# Side-chain changes in a minibinder against a ubiquinone biosynthesis O-methyltransferase

A tryptophan on a β-strand marks this site, among other aromatic and aliphatic side chains, with helices and acidic loop residues nearby. The target is a Bacillales protein annotated as ubiquinone biosynthesis O-methyltransferase, mitochondrial, and the sequence may cover just one domain of it. The binder is a helical miniprotein of 66 residues. All structures here are models, and every effect on binding is a prediction drawn from them.

Target sequence: MTYGRFAYLYDRLMEDIPYDKWLQVLEEYSTKYKLEGKRLLDVACGTGELSCRFAMQGFQVTGVDLSEDMLAVATAKAEAEGFKIPFYQQNMAELEVMSQFDFITIFCDSINYLSSEQEVIQTFEGVANHLNENGLFLFDVHSEYKMENIFKDQTFTHIDEDICYIWNCFEGEFPLSVDHELTFFVSDLSKRKYDRVEEFHFQRTFPIQQYKIWLEQAGFETLHILGDLENHPPTEETERILFIARKKS

Starting binder: MRRERARRFRRLLRALIEDLFESSRALRARGGEAGERAARAVVSEYIRFFFAILMQSGYLRELRQR

Predicted structure:
Amino acid sequence: MTYGRFAYLYDRLMEDIPYDKWLQVLEEYSTKYKLEGKRLLDVACGTGELSCRFAMQGFQVTGVDLSEDMLAVATAKAEAEGFKIPFYQQNMAELEVMSQFDFITIFCDSINYLSSEQEVIQTFEGVANHLNENGLFLFDVHSEYKMENIFKDQTFTHIDEDICYIWNCFEGEFPLSVDHELTFFVSDLSKRKYDRVEEFHFQRTFPIQQYKIWLEQAGFETLHILGDLENHPPTEETERILFIARKKS
Amino acid sequence: MRRERARRFRRLLRALIEDLFESSRALRARGGEAGERAARAVVSEYIRFFFAILMQSGYLRELRQR
Repeated sequence: MTYGRFAYLYDRLMEDIPYDKWLQVLEEYSTKYKLEGKRLLDVACGTGELSCRFAMQGFQVTGVDLSEDMLAVATAKAEAEGFKIPFYQQNMAELEVMSQFDFITIFCDSINYLSSEQEVIQTFEGVANHLNENGLFLFDVHSEYKMENIFKDQTFTHIDEDICYIWNCFEGEFPLSVDHELTFFVSDLSKRKYDRVEEFHFQRTFPIQQYKIWLEQAGFETLHILGDLENHPPTEETERILFIARKKS
Repeated sequence: MRRERARRFRRLLRALIEDLFESSRALRARGGEAGERAARAVVSEYIRFFFAILMQSGYLRELRQR
């Protein structure tokens, strides 16, 4: 792989993703609730973009993700930026980190990839078990609006002479679920053939009230619910719902 | 302004896909079944990054086709 060119193009695309908004929410509510501790667990950290941003702001970050490939990128990124962030391969529904944290985050709709309601419940319980008393849990999910109006039965395409990709979002098996199918056709050197690759993901969300019920059952108090990473409640067309919860004593 | 940023995003995304598949073909051309496996592995590995970029972008509505 031509890491230099791919990394350059990837970084340029990442500039359009508003990672600073997630960081701003974390910082604002850390200040609002006067949390002095700085130990943060970044769950489903992916390539570590947020982990590195949190570390840059003085958090003591640990990252976990299920994908070893993502963690290899995250480790390299942290090292290039001068941070020593420990990264571990773990399933968010079966967390076993040897530390306790003041903040635990599950950002970028990562909870929506869980395969069952039971895994969401297990995730919230695992988070509670790894959070210090009065620690904050922050996570975001797709809204009902996003599932029903942006994804369901929608297609995203690009077609030209050399490259075609088709991203179909089919209604999934469960309410508020979507099967994402991404198919690529890219011209081969033979000029008479295309390389075909498929990528599949399942995502499911739940009503806000359901998340609140599961949080309460896991021992959390829901403090705030934000729309689209802004300091206001969700509205009719909100696409991203962010929860801020505190572990009860 | 938003349409210009979406057009730029689309161009960069296309360039990323093109680079990934060119790298895959170079691995395949170097040899045999091992080259074929390496090419498929690199595409599969980095396609997940592509999907993550699309998912987190602010341009889904602008990227939708008629």

Each step makes one or two changes to the parent, the best binder up to that point.

## 1. R8E/F21L

The helix 1 pair R8E/F21L is predicted to leave binding about the same. Binder R8 forms salt bridges with target E15 and D16 but lies near the like charge of target R12; glutamate trades these for a bridge to R12. Binder F21 rests against target F184, V186, D195 and V197, of which leucine keeps only V186. The effects may cancel, or both may be small. The starting design remains the parent.

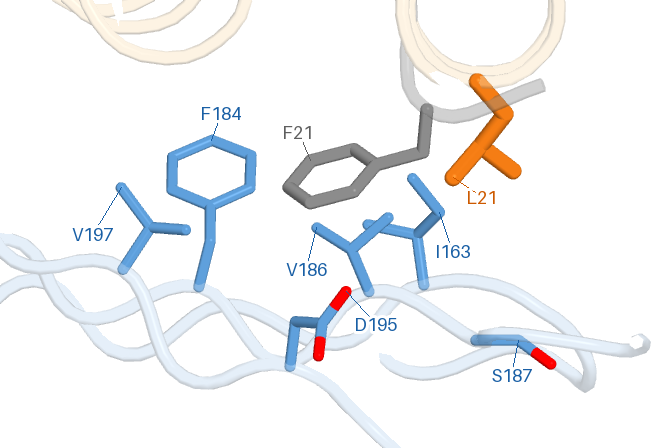
F21L beside target F184, V186, D195 and V197, with the old side chain in gray, the new one in orange and target residues in blue. Here and below, any dashes link polar atoms that lie close in one sampled model; only those that persist from model to model count as bonds in the text.

## 2. A52M

With A52M in helix 2, predicted binding is essentially unchanged. Alanine has no consistent partner on the target, while the longer methionine reaches target M70. That added contact appears to be worth little, and the change is not kept.

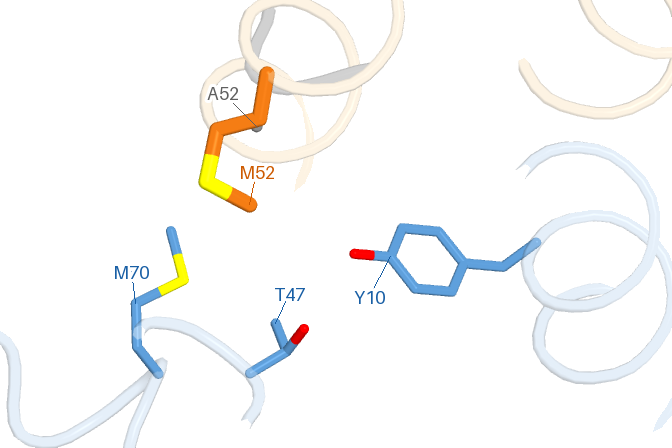
A52M with target Y10, T47 and M70.

## 3. F49I/L54R

F49I/L54R, both in helix 2, is predicted to impair binding. In the parent, binder F49 lies among target F6, Y10, T47, M70 and V73, and binder L54 leans on the site's tryptophan, W167.

The variant cannot be placed reliably on the target, so there are no new contacts to read. Removing an aromatic ring from a largely nonpolar cluster could be costly, as could putting a charge where leucine meets W167. This step cannot separate the two, and the parent stays.

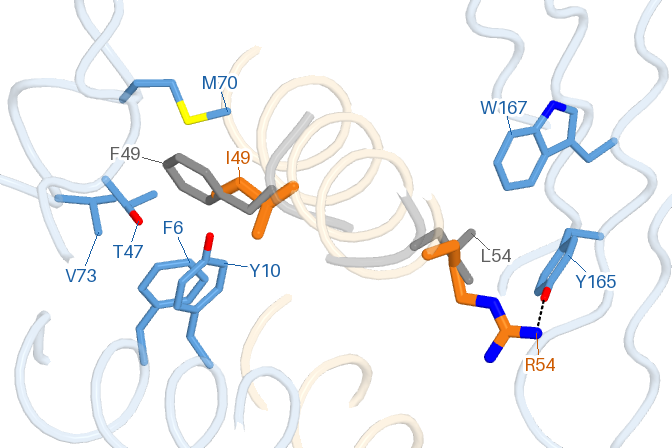
F49I/L54R with target F6, Y10, M70, Y165 and W167.

## 4. I17L

I17L, in helix 1, is predicted to improve binding. Both side chains touch target I163 and Y165, but leucine reaches target H158 in place of F184. Nearby, binder L20 now meets target I163 and F184, and binder F21 gains target D162 while losing V186. The salt bridge from binder R14 to target D160 disappears.

Leucine branches farther from the backbone than isoleucine and generally suits a helix better, which may let helix 1 settle more comfortably against the target's strands. This variant becomes the parent.

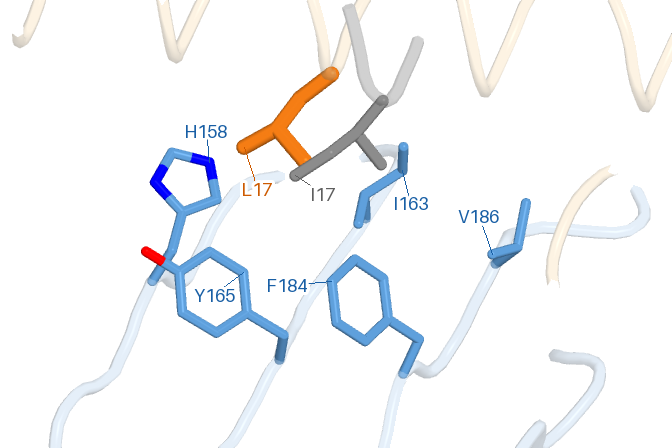
I17L with target H158, I163, Y165 and F184.

## 5. L20M/F21V

Changing two neighbors in helix 1, L20M/F21V, is predicted to improve binding greatly. Methionine keeps leucine's contacts with target I163 and F184. Binder F21, which in this parent lies against target D162, I163, S187 and L189, gives way to a compact valine against D162 and V186.

Polar contacts appear too: binder E22 pairs with target R5, and binder R25 gains a salt bridge to target D162 and a hydrogen bond to the target S187 backbone. A flexible side chain next to a smaller one may allow a closer fit, though neither change can be credited alone. Both are carried forward.

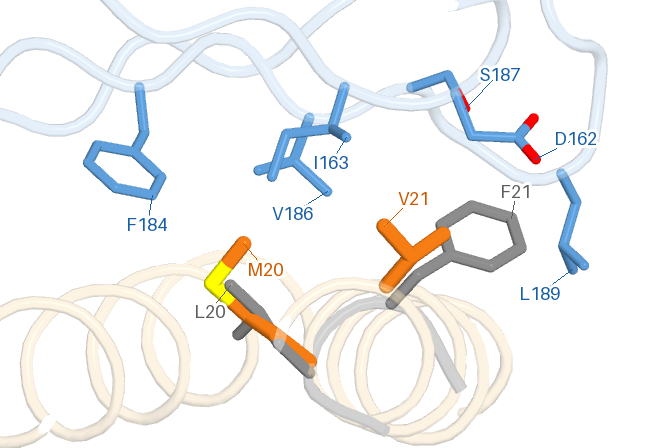
L20M/F21V with target D162, I163, F184 and V186.

## 6. L54V/M55L

No clear shift in binding is predicted for L54V/M55L in helix 2. Valine still touches target W167, as binder L54 does. At binder position 55, leucine retains target F151 and W167 but loses methionine's reach to H142 and Q203. This patch seems to tolerate shorter side chains that remain nonpolar. The parent is retained.

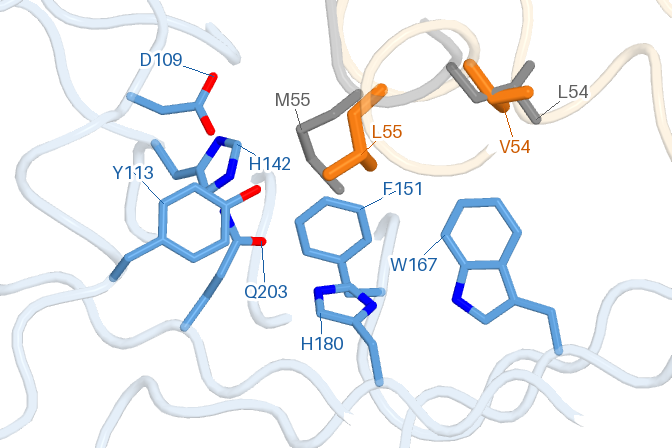
L54V/M55L with target H142, F151, W167 and Q203.

## 7. R14D/A52M

Together, the helix 1 and helix 2 changes R14D/A52M are predicted to improve binding. Binder position 14 only grazes target H158, whether as arginine or aspartate. Where alanine has no regular contact, binder M52 now sits against target M14 and I17. Binder F49 also gains target L13, and binder I53 gains target M14.

In step 2, on a different parent, the same methionine meets target M70 without predicted benefit. Its new placement may be more useful, or D14 may contribute in a way the contacts do not show. The pair enters the parent.

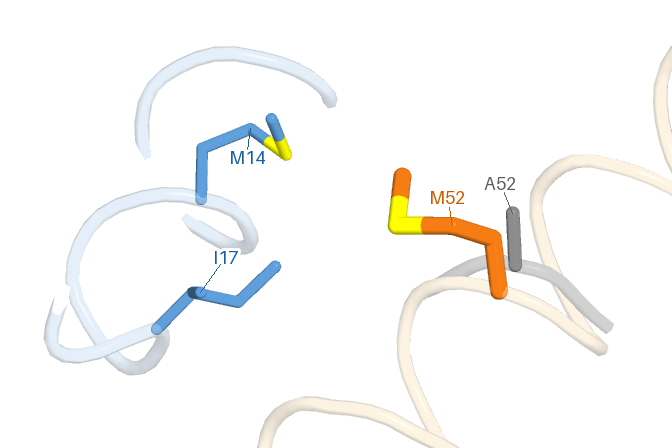
A52M with target M14 and I17.

## 8. Q56D

The single change Q56D, late in helix 2, is predicted to impair binding. Binder Q56 lies against target I17 and C108 and hydrogen-bonds to the C108 backbone and to target D109 and R240. Aspartate keeps the packing but exchanges those bonds for one to target Y19, and it brings a negative charge close to D109.

Glutamine's amide can both donate and accept hydrogen bonds, whereas a carboxylate only accepts them. Lost bonds and charge repulsion are therefore likely causes. The parent keeps Q56.

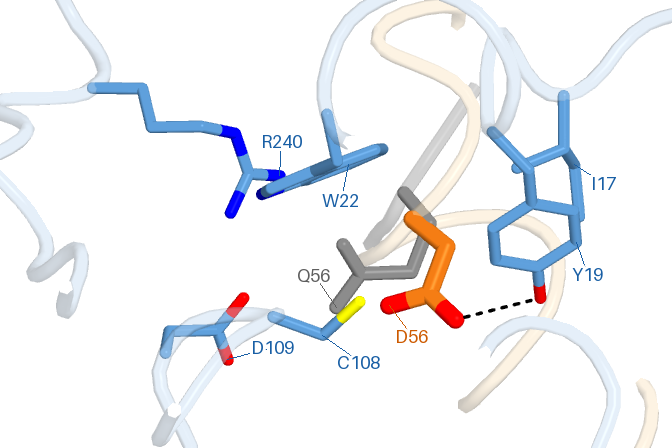
Q56D with target Y19, C108, D109 and R240.

## 9. R48Y/Q56N

For R48Y/Q56N in helix 2, the prediction is impaired binding. Tyrosine gives up the salt bridge from binder R48 to target E199 and rests on target M70 and H201. Asparagine still touches target I17 and C108 but makes none of glutamine's hydrogen bonds.

The amide is one carbon closer to the backbone, so reach may matter here as well as chemistry. The lost salt bridge could also share the blame. Neither change is kept.

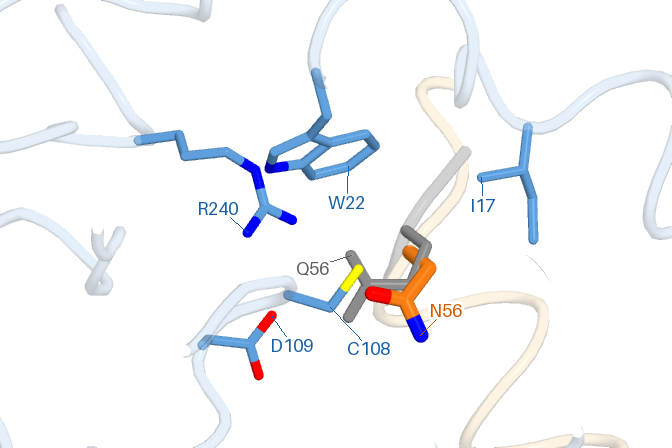
Q56N with target I17, C108, D109 and R240.

## 10. F51L/R66E

F51L/R66E alters helix 2 and the binder's last residue, and is predicted to impair binding. Binder F51 fits among target Y113, W167, H180, L182 and H201; leucine no longer reaches Y113 or H180. At the tail, binder R66 hydrogen-bonds to target H158, while glutamate finds no lasting partner.

An underfilled aromatic pocket is a plausible explanation, although the tail's share is unknown. The parent stands.

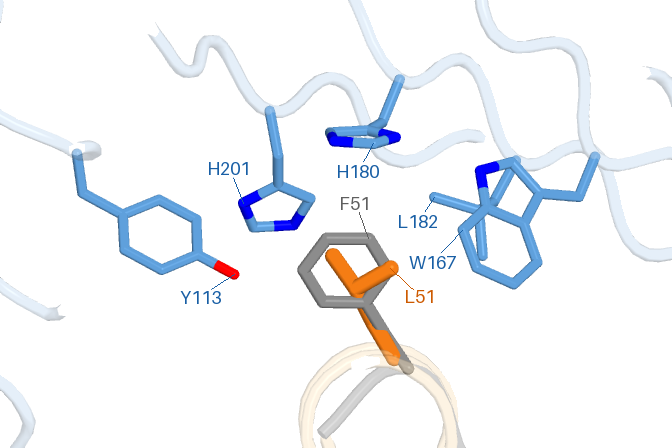
F51L with target Y113, W167, H180, L182 and H201.

## 11. L16F/S24R

In helix 1, L16F/S24R is predicted to impair binding. Phenylalanine touches the same target residues as leucine, F6 and L13. Binder S24 only brushes target V186 and D195, whereas arginine lies against both, forms a salt bridge with D195 and bonds to the target S187 backbone.

These gains come with losses along the helix: binder L17 leaves target H158, binder E18 leaves target R5, and binder V21 leaves target V186. Added bulk at either position may disturb the seating of helix 1. The pair is dropped.

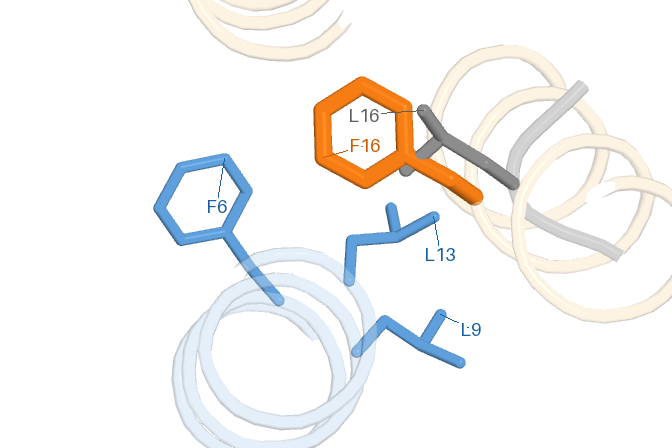
L16F with target F6, L9 and L13.

## 12. R48H

Predicted binding holds steady with R48H in helix 2. Histidine replaces arginine's salt bridge to target E199 with hydrogen bonding to the same residue, and also touches target M70. A salt bridge thus seems dispensable here, perhaps because E199 keeps a polar partner, a role the tyrosine of step 9 does not fill. The parent keeps R48.

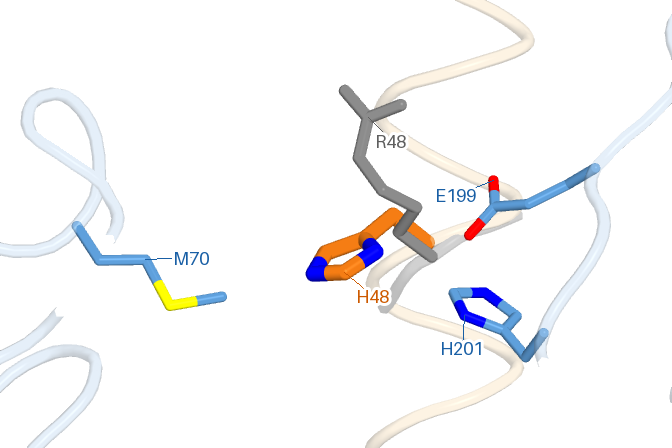
R48H with target M70, E199 and H201.

## 13. F51P/Q56N

F51P/Q56N, within helix 2, is predicted to impair binding severely. Proline retains target L182 and H201 but loses phenylalanine's contacts with target Y113, W167 and H180. It also lacks a backbone amide hydrogen and tends to distort helices. Asparagine touches only target I17, and glutamine's hydrogen bonds are again absent.

The drop is larger than in step 9, which shares Q56N. That suggests a heavy cost for proline, though it is not tested alone. The parent is unchanged.

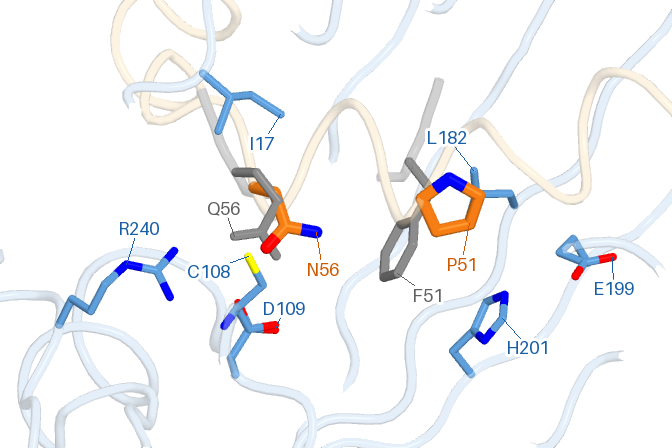
F51P/Q56N with target I17, C108, D109, L182, H201 and R240.

## 14. L16I

On its own, L16I in helix 1 is predicted to impair binding. Isoleucine keeps leucine's contacts with target F6 and L13 and adds target L9, so the local contacts do not explain the result. In helix 2, however, binder F50 loses target W167 and L182, and binder I53 loses target I17. Branching next to the backbone may shift how the helices sit together. L16 stays.

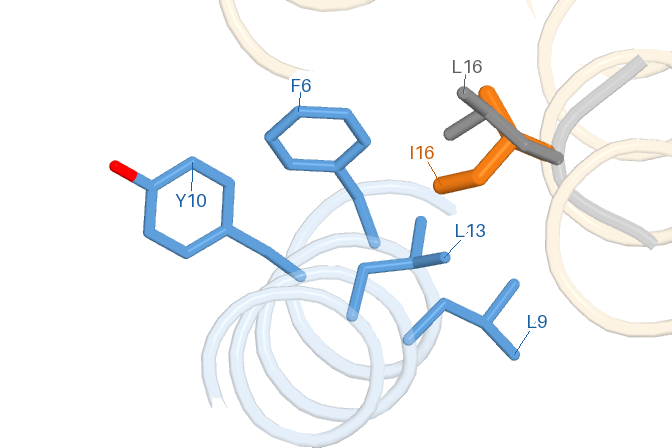
L16I with target F6, L9, Y10 and L13.

## 15. A15Y

A15Y, in helix 1, makes little difference to predicted binding. Alanine and tyrosine both touch only target L9, so the large ring finds no additional partner. Binder I53 loses target I17 here as well, which suggests that this loss alone does not account for step 14. The change is not adopted.

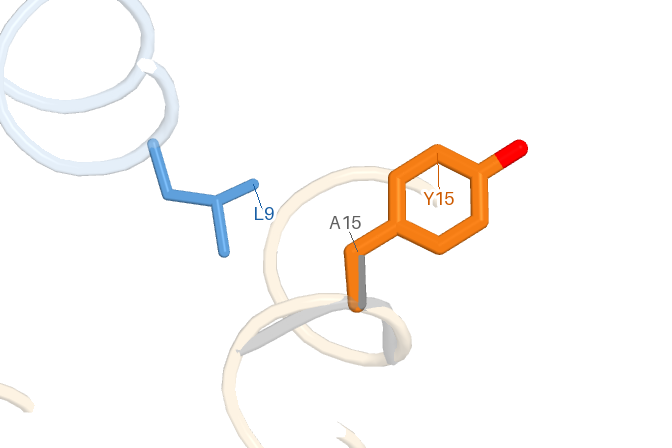
A15Y with target L9.

## The resulting design

The best design is the variant from step 7, which carries R14D/I17L/L20M/F21V/A52M and is predicted to bind far better than the start.

Final binder: MRRERARRFRRLLDALLEDMVESSRALRARGGEAGERAARAVVSEYIRFFFMILMQSGYLRELRQR

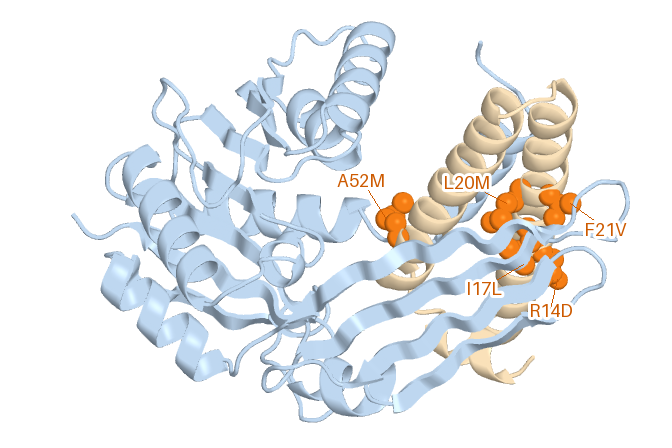
The whole final complex, with the target in pale blue, the binder in pale orange and the side chains that differ from the start as orange spheres.

## What this target wants from a binder

The predictions favor a broad nonpolar face on helix 2. Binder F51 fills the pocket lined by target Y113, W167 and H180, with binder F50, L54 and M55 alongside, while binder F49, M52 and I53 cover the patch around target L13, M14 and I17. Shorter nonpolar residues are tolerated at binder positions 54 and 55. At position 56 the models prefer glutamine, a neutral amide long enough to bond with target C108, D109 and R240. At binder position 48, either arginine or histidine can engage target E199.

On helix 1, the models favor leucine at 16 and 17, and methionine at 20 paired with valine at 21. Binder E18, E22, R25 and R28 supply complementary charges for target R5, D162 and D195. Binder D14 is supported only in combination with M52, and position 15 accepts alanine or tyrosine.

The predictions argue against aspartate at binder position 56 and isoleucine at 16. They also disfavor F49I/L54R, R48Y/Q56N, F51L/R66E, L16F/S24R and especially F51P/Q56N, with the evidence applying to each pair as a whole. A larger side chain or an added contact does not by itself bring a predicted gain.